# Sequence variants of a minibinder against Vibrio MipZ

The target was the division plane positioning ATPase MipZ from Vibrio.

Target sequence: MTISLAVGSPKGGVGKSTAAQQIASIIKGSFLIAHDSTSNFSFINKVRAEWAEKKNIKPVKAPIFESFERKKNEDGSVEIMDNFETYNNFIQENKVSAVYDLGGYDSPDHRFIYSIVDHIIIPIGLSEYDLQSLETMNDTLIQASKTATQIKIKLLEKELHRELTKEEAKQADTKLVGKVLACRIHPNSTKTSPRFLNLVERVAEFDHLELLDSVIYELSDYVKASNKGFSVLELPQTKHSRAARDVKALASELNLLSAQGE

Starting minibinder sequence: EYVKYSDDFVKEFKPLLIRYFPEFADAIPNFHDSSIRFILAWLLKQVPDSVTEEQLNDPEFLMGKFRPQLRKILKNLVDYLERIQ

In silico complex, binder last:
Amino acid sequence: MTISLAVGSPKGGVGKSTAAQQIASIIKGSFLIAHDSTSNFSFINKVRAEWAEKKNIKPVKAPIFESFERKKNEDGSVEIMDNFETYNNFIQENKVSAVYDLGGYDSPDHRFIYSIVDHIIIPIGLSEYDLQSLETMNDTLIQASKTATQIKIKLLEKELHRELTKEEAKQADTKLVGKVLACRIHPNSTKTSPRFLNLVERVAEFDHLELLDSVIYELSDYVKASNKGFSVLELPQTKHSRAARDVKALASELNLLSAQGE
Amino acid sequence: EYVKYSDDFVKEFKPLLIRYFPEFADAIPNFHDSSIRFILAWLLKQVPDSVTEEQLNDPEFLMGKFRPQLRKILKNLVDYLERIQ
């Protein structure tokens, strides 16, 4: 059984890579597709390969595939090409599990991916700058829900070899909900703090957003693992840490542990 | 200058993979065209800027010049696809 997730990054920042990398490591055999022209994961991929071999760690890692390709021309200029279609065609045709790290901009590709994945995760911090992006994400999900509805209608009409009735089309109505994940939360903060309660209230304003119970606290073990190219679940030194327990709690909340296909 | 491979190139490339990597001969025939394009995109991230567009469009050049890289990509892909079955 395959599982796919999209990580919507409302601003070009990351944390973005950290959350997507942690989630991808939960899903056995998933590909991590980074669709952000400003990212560069070549260092992480290299370090991970070296550590996996040296420590005899079985590769349950999601390979990080950057959809943007940088090519240096003869005159020294840099050309950027988008390989997203190639990677997505591979994922869909081979029915592989995938985590899409969708950069901080909206595009038809992003809306399509939101419409076909099992989970939409929106990492967010507590600053007002971060919270301003919730409206944009809600608007994007409104449009992606329309796309998802049309895809479902077309699939049903193909199976039935006829157009759906008006009532059948209404039953195909699909509402996508983005799952907001509180990230970069100070480890001493509680869910009763004023800033956290403000997040709860702001998410509740939006029909296509819901707040996850899980929180990704700002813990040094994430940095330790990422400096070696791993998630906290993969690195022996961090797999029993508070950070790892937080990631396992997220996996449990999303029902990822029971849904992993062998 | 970025190379986007034609359908004819992709279909030519697959039999060459079988010839050059007989250790994967059981797996490669089951690859979709999208899998071949994925392998090529992965390879291109490792190709030096000094390689010309004419060379990139020469499948025998790719097989000869980048054989170790292709073998590693193929092994990773085959191992990955076997695990999800």
């Amino acid at each position: 059984m395959t599982i796919s997730l999209a990580v919507g990054s409302p601003k070009g920042g990351v944390g973005k890579s950290t959350a997507a990398q942690q989630i991808a490591s939960i899903i056995k055999g998933s590909f991590l597709i980074a669709h952000d022209s400003t990212s560069n994961f070549s260092f992480i991929n290299k370090v991970r390969a070296e550590w996996a071999e040296k420590k005899n760690i079985k590769p349950v890692k999601a390979p990080i595939f950057e959809s943007f390709e940088r090519k240096k021309n003869e005159d020294g200029s840099v050309e950027i090409m988008d390989n997203f279609e190639t990677y997505n065609n591979f994922i869909q045709e081979n029915k592989v599990s995938a985590v899409y790290d969708l950069g901080g901009y909206d595009s038809p590709d992003h809306r399509f991916i939101y419409s076909i994945v099992d989970h939409i995760i929106i990492p967010i911090g507590l600053s007002e700058y971060d919270l301003q992006s919730l409206e944009t994400m809600n608007d994007t999900l409104i449009q992606a829900s329309k796309t998802a509805t049309q895809i479902k209608i077309k699939l049903l009409e193909k199976e039935l070899h006829r157009e759906l009735t008006k009532e059948e089309a209404k039953q195909a109505d699909t509402k996508l909900v983005g799952k907001v994940l509180a990230c970069r939360i100070h480890p001493n903060s509680t869910k009763t703090s004023p800033r956290f309660l403000n997040l709860v209230e702001r998410v509740a304003e939006f029909d296509h957003l819901e707040l996850l119970d899980s929180v990704i606290y700002e813990l040094s073990d994430y940095v330790k693992a990422s400096n070696k190219g791993f998630s906290v679940l993969e690195l022996p030194q961090t797999k029993h840490s508070r950070a790892a327990r937080d990631v396992k709690a997220l996996a449990s909340e999303l029902n990822l542990l029971s849904a992993q296909g062998e | 200058e970025y190379v986007k491979y034609s359908d004819d190139f992709v279909k030519e490339f697959k039999p060459l993979l079988i010839r050059y990597f007989p250790e994967f001969a059981d797996a490669i025939p089951n690859f979709h065209d999208s899998s071949i394009r994925f392998i090529l995109a992965w390879l291109l991230k490792q190709v030096p800027d000094s390689v010309t567009e004419e060379q990139l469009n020469d499948p025998e050049f790719l097989m000869g010049k980048f054989r170790p890289q292709l073998r590693k990509i193929l092994k990773n892909l085959v191992d990955y696809l076997e695990r999800i079955q």

All structures and effects on binding were computed rather than measured.

1. The first round combined S34L and W42M in helix 3 of the binder. Ser34 lay against the target's Asn89 and hydrogen-bonded to its Glu93, while Trp42 rested on target Phe65. The pair was predicted to bind worse than the starting design, which remained the parent sequence. The variant could not be placed reliably on the target. Loss of either the hydroxyl or the aromatic ring may have been responsible.

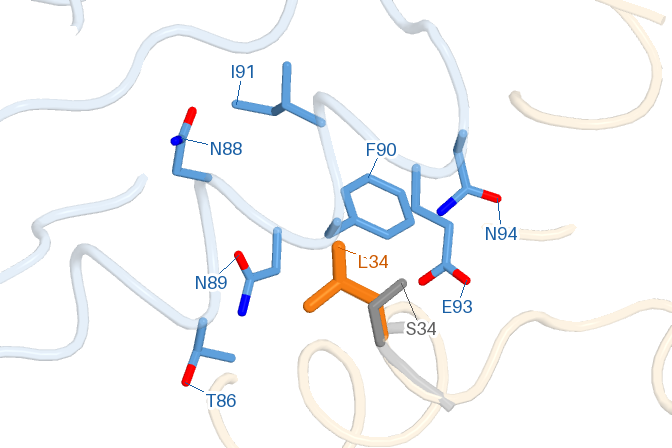
S34L near target Asn89, Phe90 and Glu93, with the old side chain in gray, the new one in orange and target residues in blue. These views use one predicted model apiece and draw its polar contacts as dashes; the text goes by what most predictions agree on, which may be fewer bonds.

2. L44A in helix 3 was paired with Y80N in helix 5. Leu44 only grazed target Glu69, whereas Tyr80 lay along target Gly29, Ser30 and Phe31 and hydrogen-bonded to the Gly29 backbone. These edits were expected to reduce affinity and were dropped. No dependable complex emerged, but the more extensive contacts of Tyr80 made its loss the likelier cause.

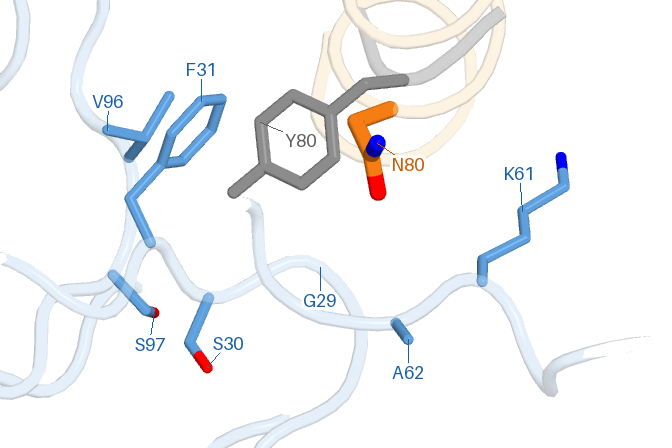
Y80N beside target Gly29, Ser30 and Phe31.

3. R83F replaced a helix 5 arginine that hydrogen-bonded to the backbone of target Pro59. The edit was predicted to improve binding and entered the parent sequence. Phe83 settled against target Lys28, Gly29 and Val60, suggesting that this patch suited a broad nonpolar face. That gain apparently outweighed losses elsewhere: the hydrogen bond from binder His32 to target Glu93, and the contacts of binder Lys45 with target Glu66 and Tyr87.

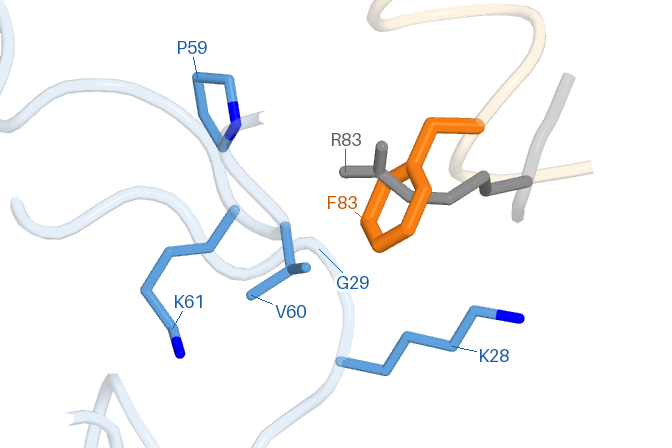
R83F with target Lys28, Gly29, Pro59 and Val60.

4. Y80S shortened the tyrosine that bonded to the target's Gly29 backbone and now touched its Phe31, Ala62 and Val96. The variant was far inferior by the score and was set aside. Its position on the target was uncertain. Serine retained a hydroxyl, but probably could neither reach the backbone nor fill the space left by the ring.

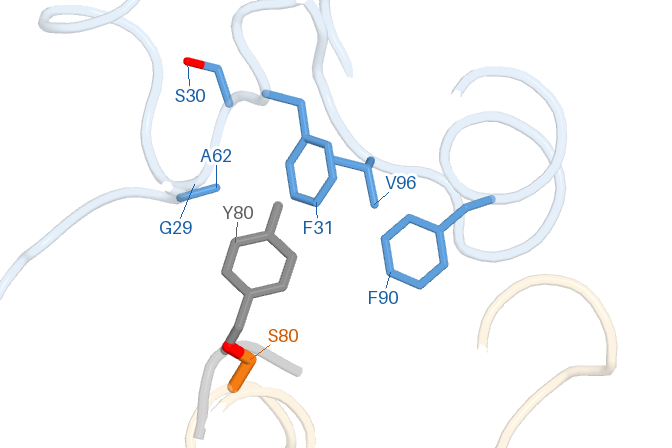
Y80S among target Gly29, Phe31, Ala62 and Val96.

5. F83A removed the ring lying against target Lys28, Gly29 and Val60. This was expected to hurt greatly, so Phe83 stayed. Although no trustworthy structure resulted, the outcome suggested that the benefit in round 3 came from adding the ring, and not simply from removing arginine.

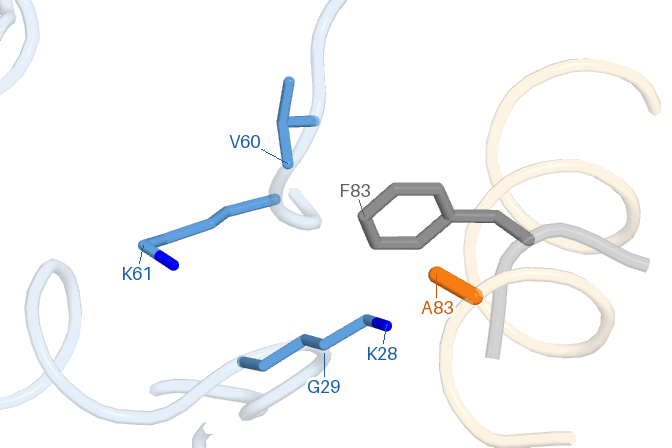
F83A beside target Lys28, Gly29 and Val60.

6. L81K placed a charge in helix 5, where Leu81 made glancing contact with target Phe90 and Asn94. Binding was predicted to be severely impaired, and the parent sequence stood. The model gave no clear binding arrangement. A plausible cost was the partial burial of a charged group beside the target's aromatic ring.

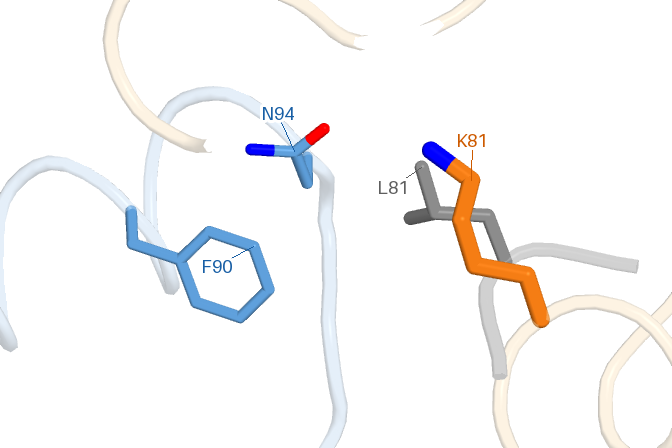
L81K facing target Phe90 and Asn94.

7. One helical turn earlier, L77Y enlarged a leucine that sat against target Phe90. The variant was predicted to bind much worse and was discarded. It had no well-defined placement, but tyrosine may have been too bulky or too polar for a space that leucine already filled.

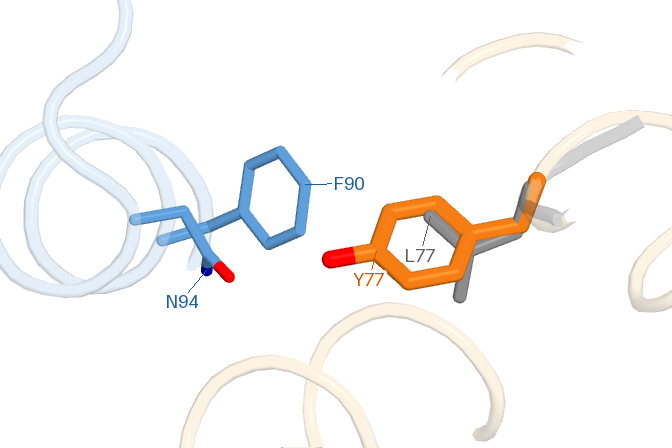
L77Y near target Phe90 and Asn94.

8. This round joined S34I with L81N. Ser34 touched target Asn89 and bonded to target Glu93 through both side chain and backbone, while Leu81 brushed target Phe90 and Asn94. Together the edits were expected to reduce affinity sharply, and neither was kept. The complex was too uncertain to interpret. Either the lost serine hydroxyl or a polar amide beside Phe90 could have contributed.

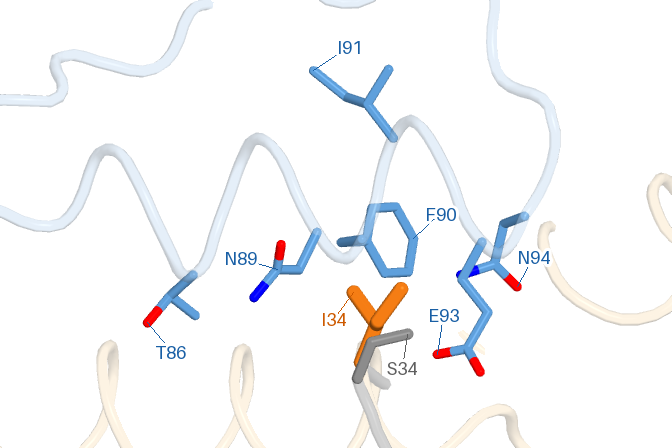
S34I with target Asn89, Phe90, Glu93 and Asn94.

9. K45A truncated a helix 3 lysine that, in this parent sequence, formed a salt bridge with target Glu69. By the score, alanine was greatly inferior, and lysine was retained. No reliable contacts could be assigned, but a methyl group presumably lacked the reach and charge to engage this acidic part of the target.

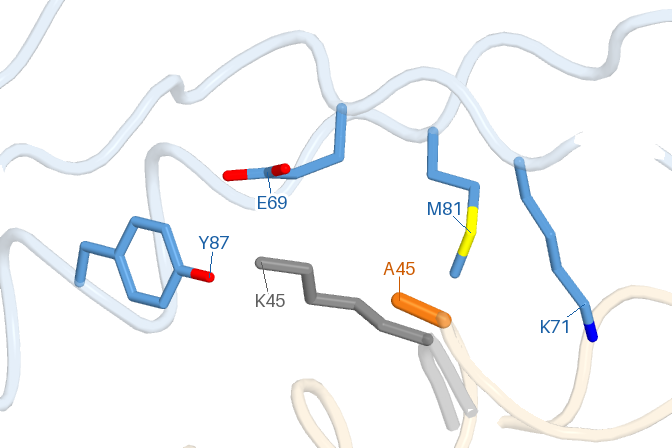
K45A near target Glu69, Lys71, Met81 and Tyr87.

10. E1L and L81F altered two lightly engaged positions. Glu1, in the N-terminal loop, skimmed target Glu79, and Leu81 just reached target Phe90 and Asn94. The combination was expected to enhance affinity, and both edits joined R83F in the parent sequence. Phe81 pressed against Phe90 and Asn94, whereas Leu1 found no lasting partner. Better filling at position 81 was a reasonable explanation, though neither edit was tested alone. Elsewhere, binder Lys45 gained a salt bridge to target Glu66 and a hydrogen bond to target Tyr87, and binder Tyr80 reached target Ile64. The binder's Phe38 and Trp42 lost contact with target Phe65.

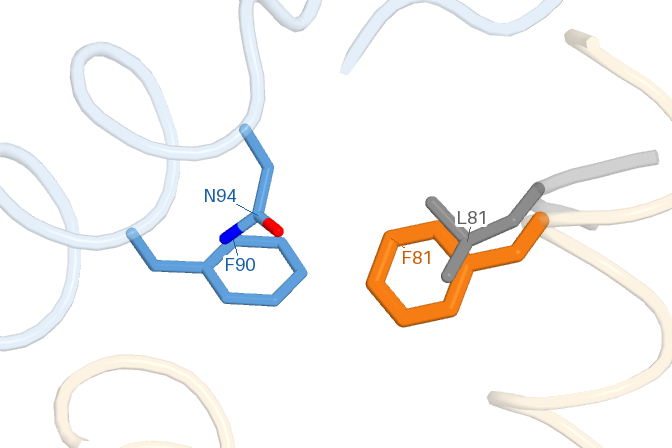
L81F facing target Phe90 and Asn94.

11. I84Y changed an isoleucine near the end of helix 5 that rested on target Gly29. It was predicted to impair binding strongly and was not adopted. Tyr84 touched target Lys28 and Gly29 and hydrogen-bonded to the target's Val60 backbone, while binder His32 and Phe38 regained earlier contacts. However, binder Phe83 lost target Lys28, binder Tyr80 lost target Ile64, and the salt bridge from binder Lys45 to target Glu66 disappeared. The new ring may have competed with Phe83, but these mixed changes did not clearly explain so large an effect.

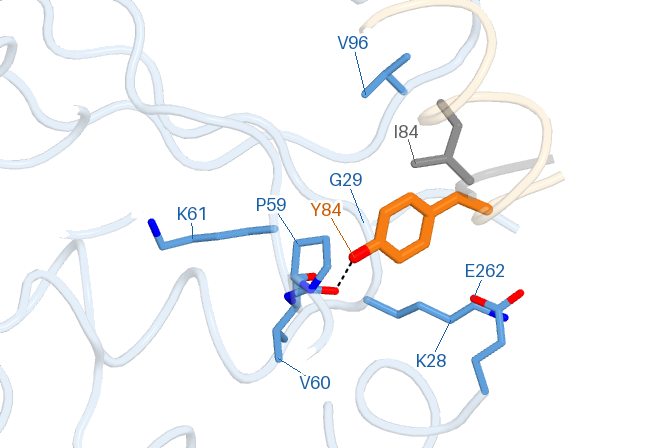
I84Y beside target Lys28, Gly29 and Val60.

12. K45T substituted a short polar side chain for the lysine that paired with target Glu66 and hydrogen-bonded to target Tyr87. Much worse binding was predicted, leaving the parent sequence unchanged. The variant's orientation was unresolved. Like alanine, threonine probably could not stand in for a long, positively charged side chain.

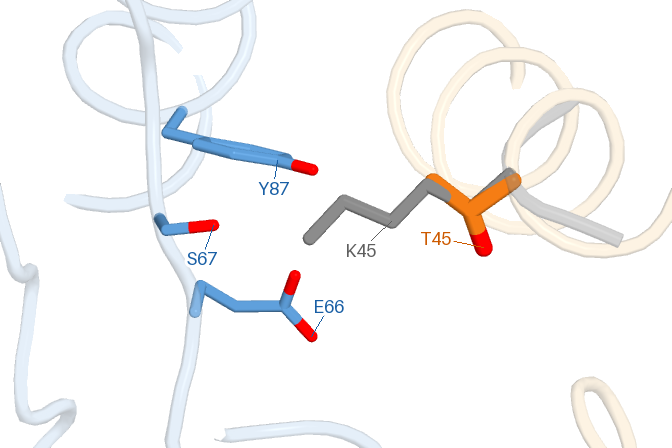
K45T with target Glu66, Ser67 and Tyr87.

13. S34L and Y80F each removed a hydroxyl. Ser34 hydrogen-bonded to target Glu93, and Tyr80 bonded to the target's Gly29 backbone while touching its Phe31, Ile64 and Val96. The pair was expected to hurt badly and was dropped. No convincing complex was obtained. The hydrogen bonds may have mattered, as may the added bulk at position 34, but these effects could not be separated.

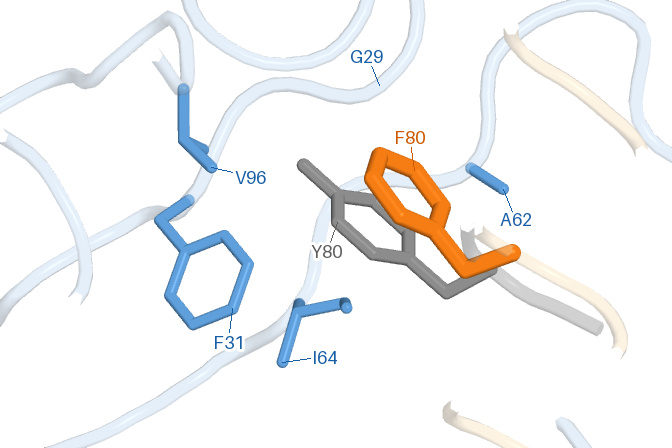
Y80F among target Gly29, Phe31, Ile64 and Val96.

14. Y2R was combined with Y80M. Tyr2, in the N-terminal loop, lay against target Met81 and hydrogen-bonded to target Asp82, and Tyr80 occupied its site by target Gly29 and Phe31. This variant was far inferior by the score and was not carried forward. The binder shifted on the target, with Arg2 scarcely reaching Met81. Met80 touched target Gly29, Phe31, Lys61 and Ala62 but made no backbone hydrogen bond, and binder Lys45 lost its salt bridge to target Glu66. New contacts from binder Leu1, Phe38 and Trp42 apparently did not make up for replacing the tyrosines.

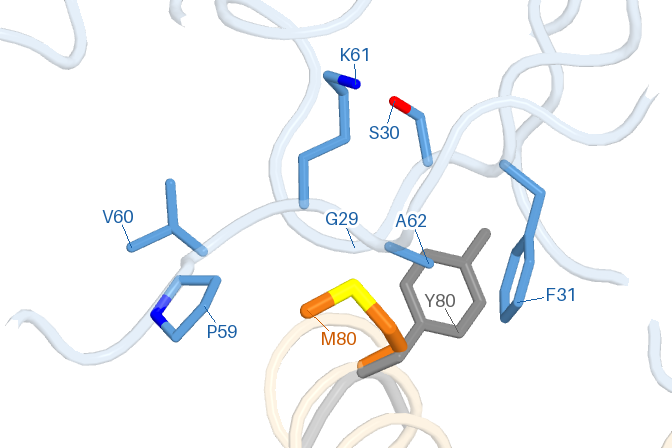
Y80M with target Gly29, Phe31, Lys61 and Ala62.

15. S34H and Y80V enlarged the serine bonded to target Glu93 and shortened the tyrosine bonded to target Gly29. They were expected to reduce affinity greatly, and the parent sequence was kept. The interface could not be modelled with confidence. Histidine may have crowded the target helix, while valine offered neither the reach nor the hydroxyl of tyrosine.

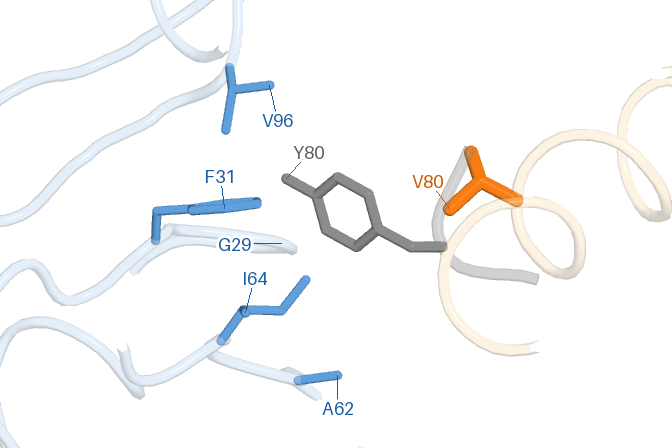
Y80V near target Gly29, Phe31, Ile64 and Val96.

16. L1R replaced the N-terminal leucine, which had no persistent contact with the target. The variant was predicted to bind better and became the parent sequence. Arg1 itself only brushed target Glu69 and Arg70. Its neighbour Tyr2, however, gained contacts with target Glu69 and Asn83 and a backbone-to-backbone hydrogen bond with Arg70. Positive charge near Glu69 may have drawn the loop toward this target strand, offsetting the loss of binder Lys45's salt bridge to target Glu66 and binder Tyr80's contact with target Ile64.

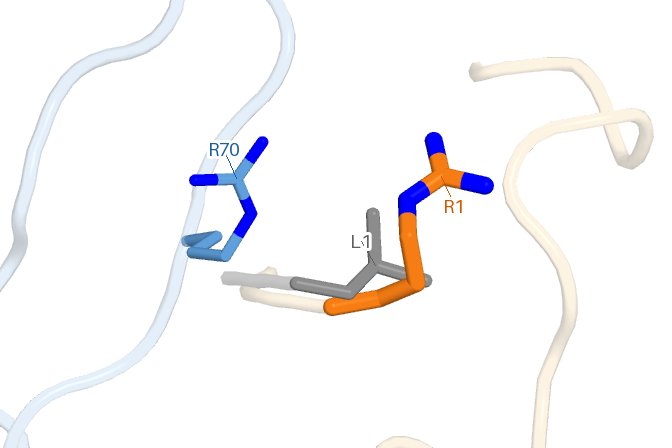
L1R beside target Arg70.

17. K45D reversed the charge of a lysine that now formed a salt bridge with target Glu69 and hydrogen-bonded to the target's Tyr87 and Glu66 backbone. The edit was predicted to impair binding severely and was rejected. Asp45 placed a negative charge close to Glu69, and binder Tyr2 lost its backbone bond to target Arg70. Repulsion probably compounded the loss of lysine's interactions, whose value the alanine and threonine variants had already suggested.

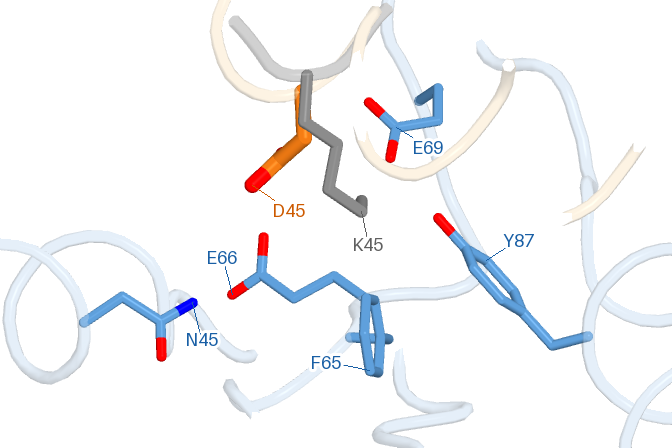
K45D with target Glu66, Glu69 and Tyr87.

The best design came from round 16. It differed from the start by E1R, L81F and R83F, was predicted to bind far better, and had a confidently modelled interface.

Final sequence: RYVKYSDDFVKEFKPLLIRYFPEFADAIPNFHDSSIRFILAWLLKQVPDSVTEEQLNDPEFLMGKFRPQLRKILKNLVDYFEFIQ

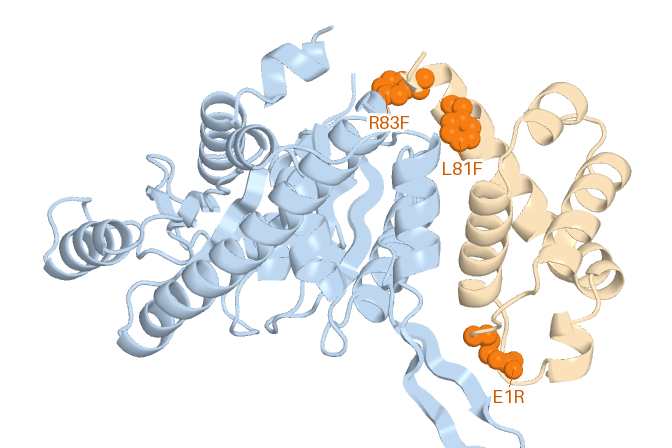
The final complex, with the target in pale blue, the binder in pale orange and side chains that differ from the start as orange spheres.

The predictions favored a nonpolar core built from binder helices 3 and 5. Binder Phe38 met target Phe31, Phe65, Tyr87 and Phe90, and binder Trp42 covered target Pro63 and Phe65. Target Phe90 was best served by leucine at binder position 77 and phenylalanine at 81, and the target's Lys28–Gly29 loop by phenylalanine at 83.

Around this core, the predictions favored specific polar groups on the binder: tyrosine at 80 to reach the target's Gly29 backbone, and a long, positive lysine at 45 for target Glu66, Glu69 and Tyr87. Small serines at 34 and 35 bonded to target Glu93 and Asn94, although the former was never edited alone and the latter never edited. Arginine was preferred at position 1, with Tyr2 lying along the target strand at Arg70. The binder changes to avoid were a short or acidic residue at 45, a small one at 80 or 83, a charged or polar one at 81, and tyrosine at 77 or 84.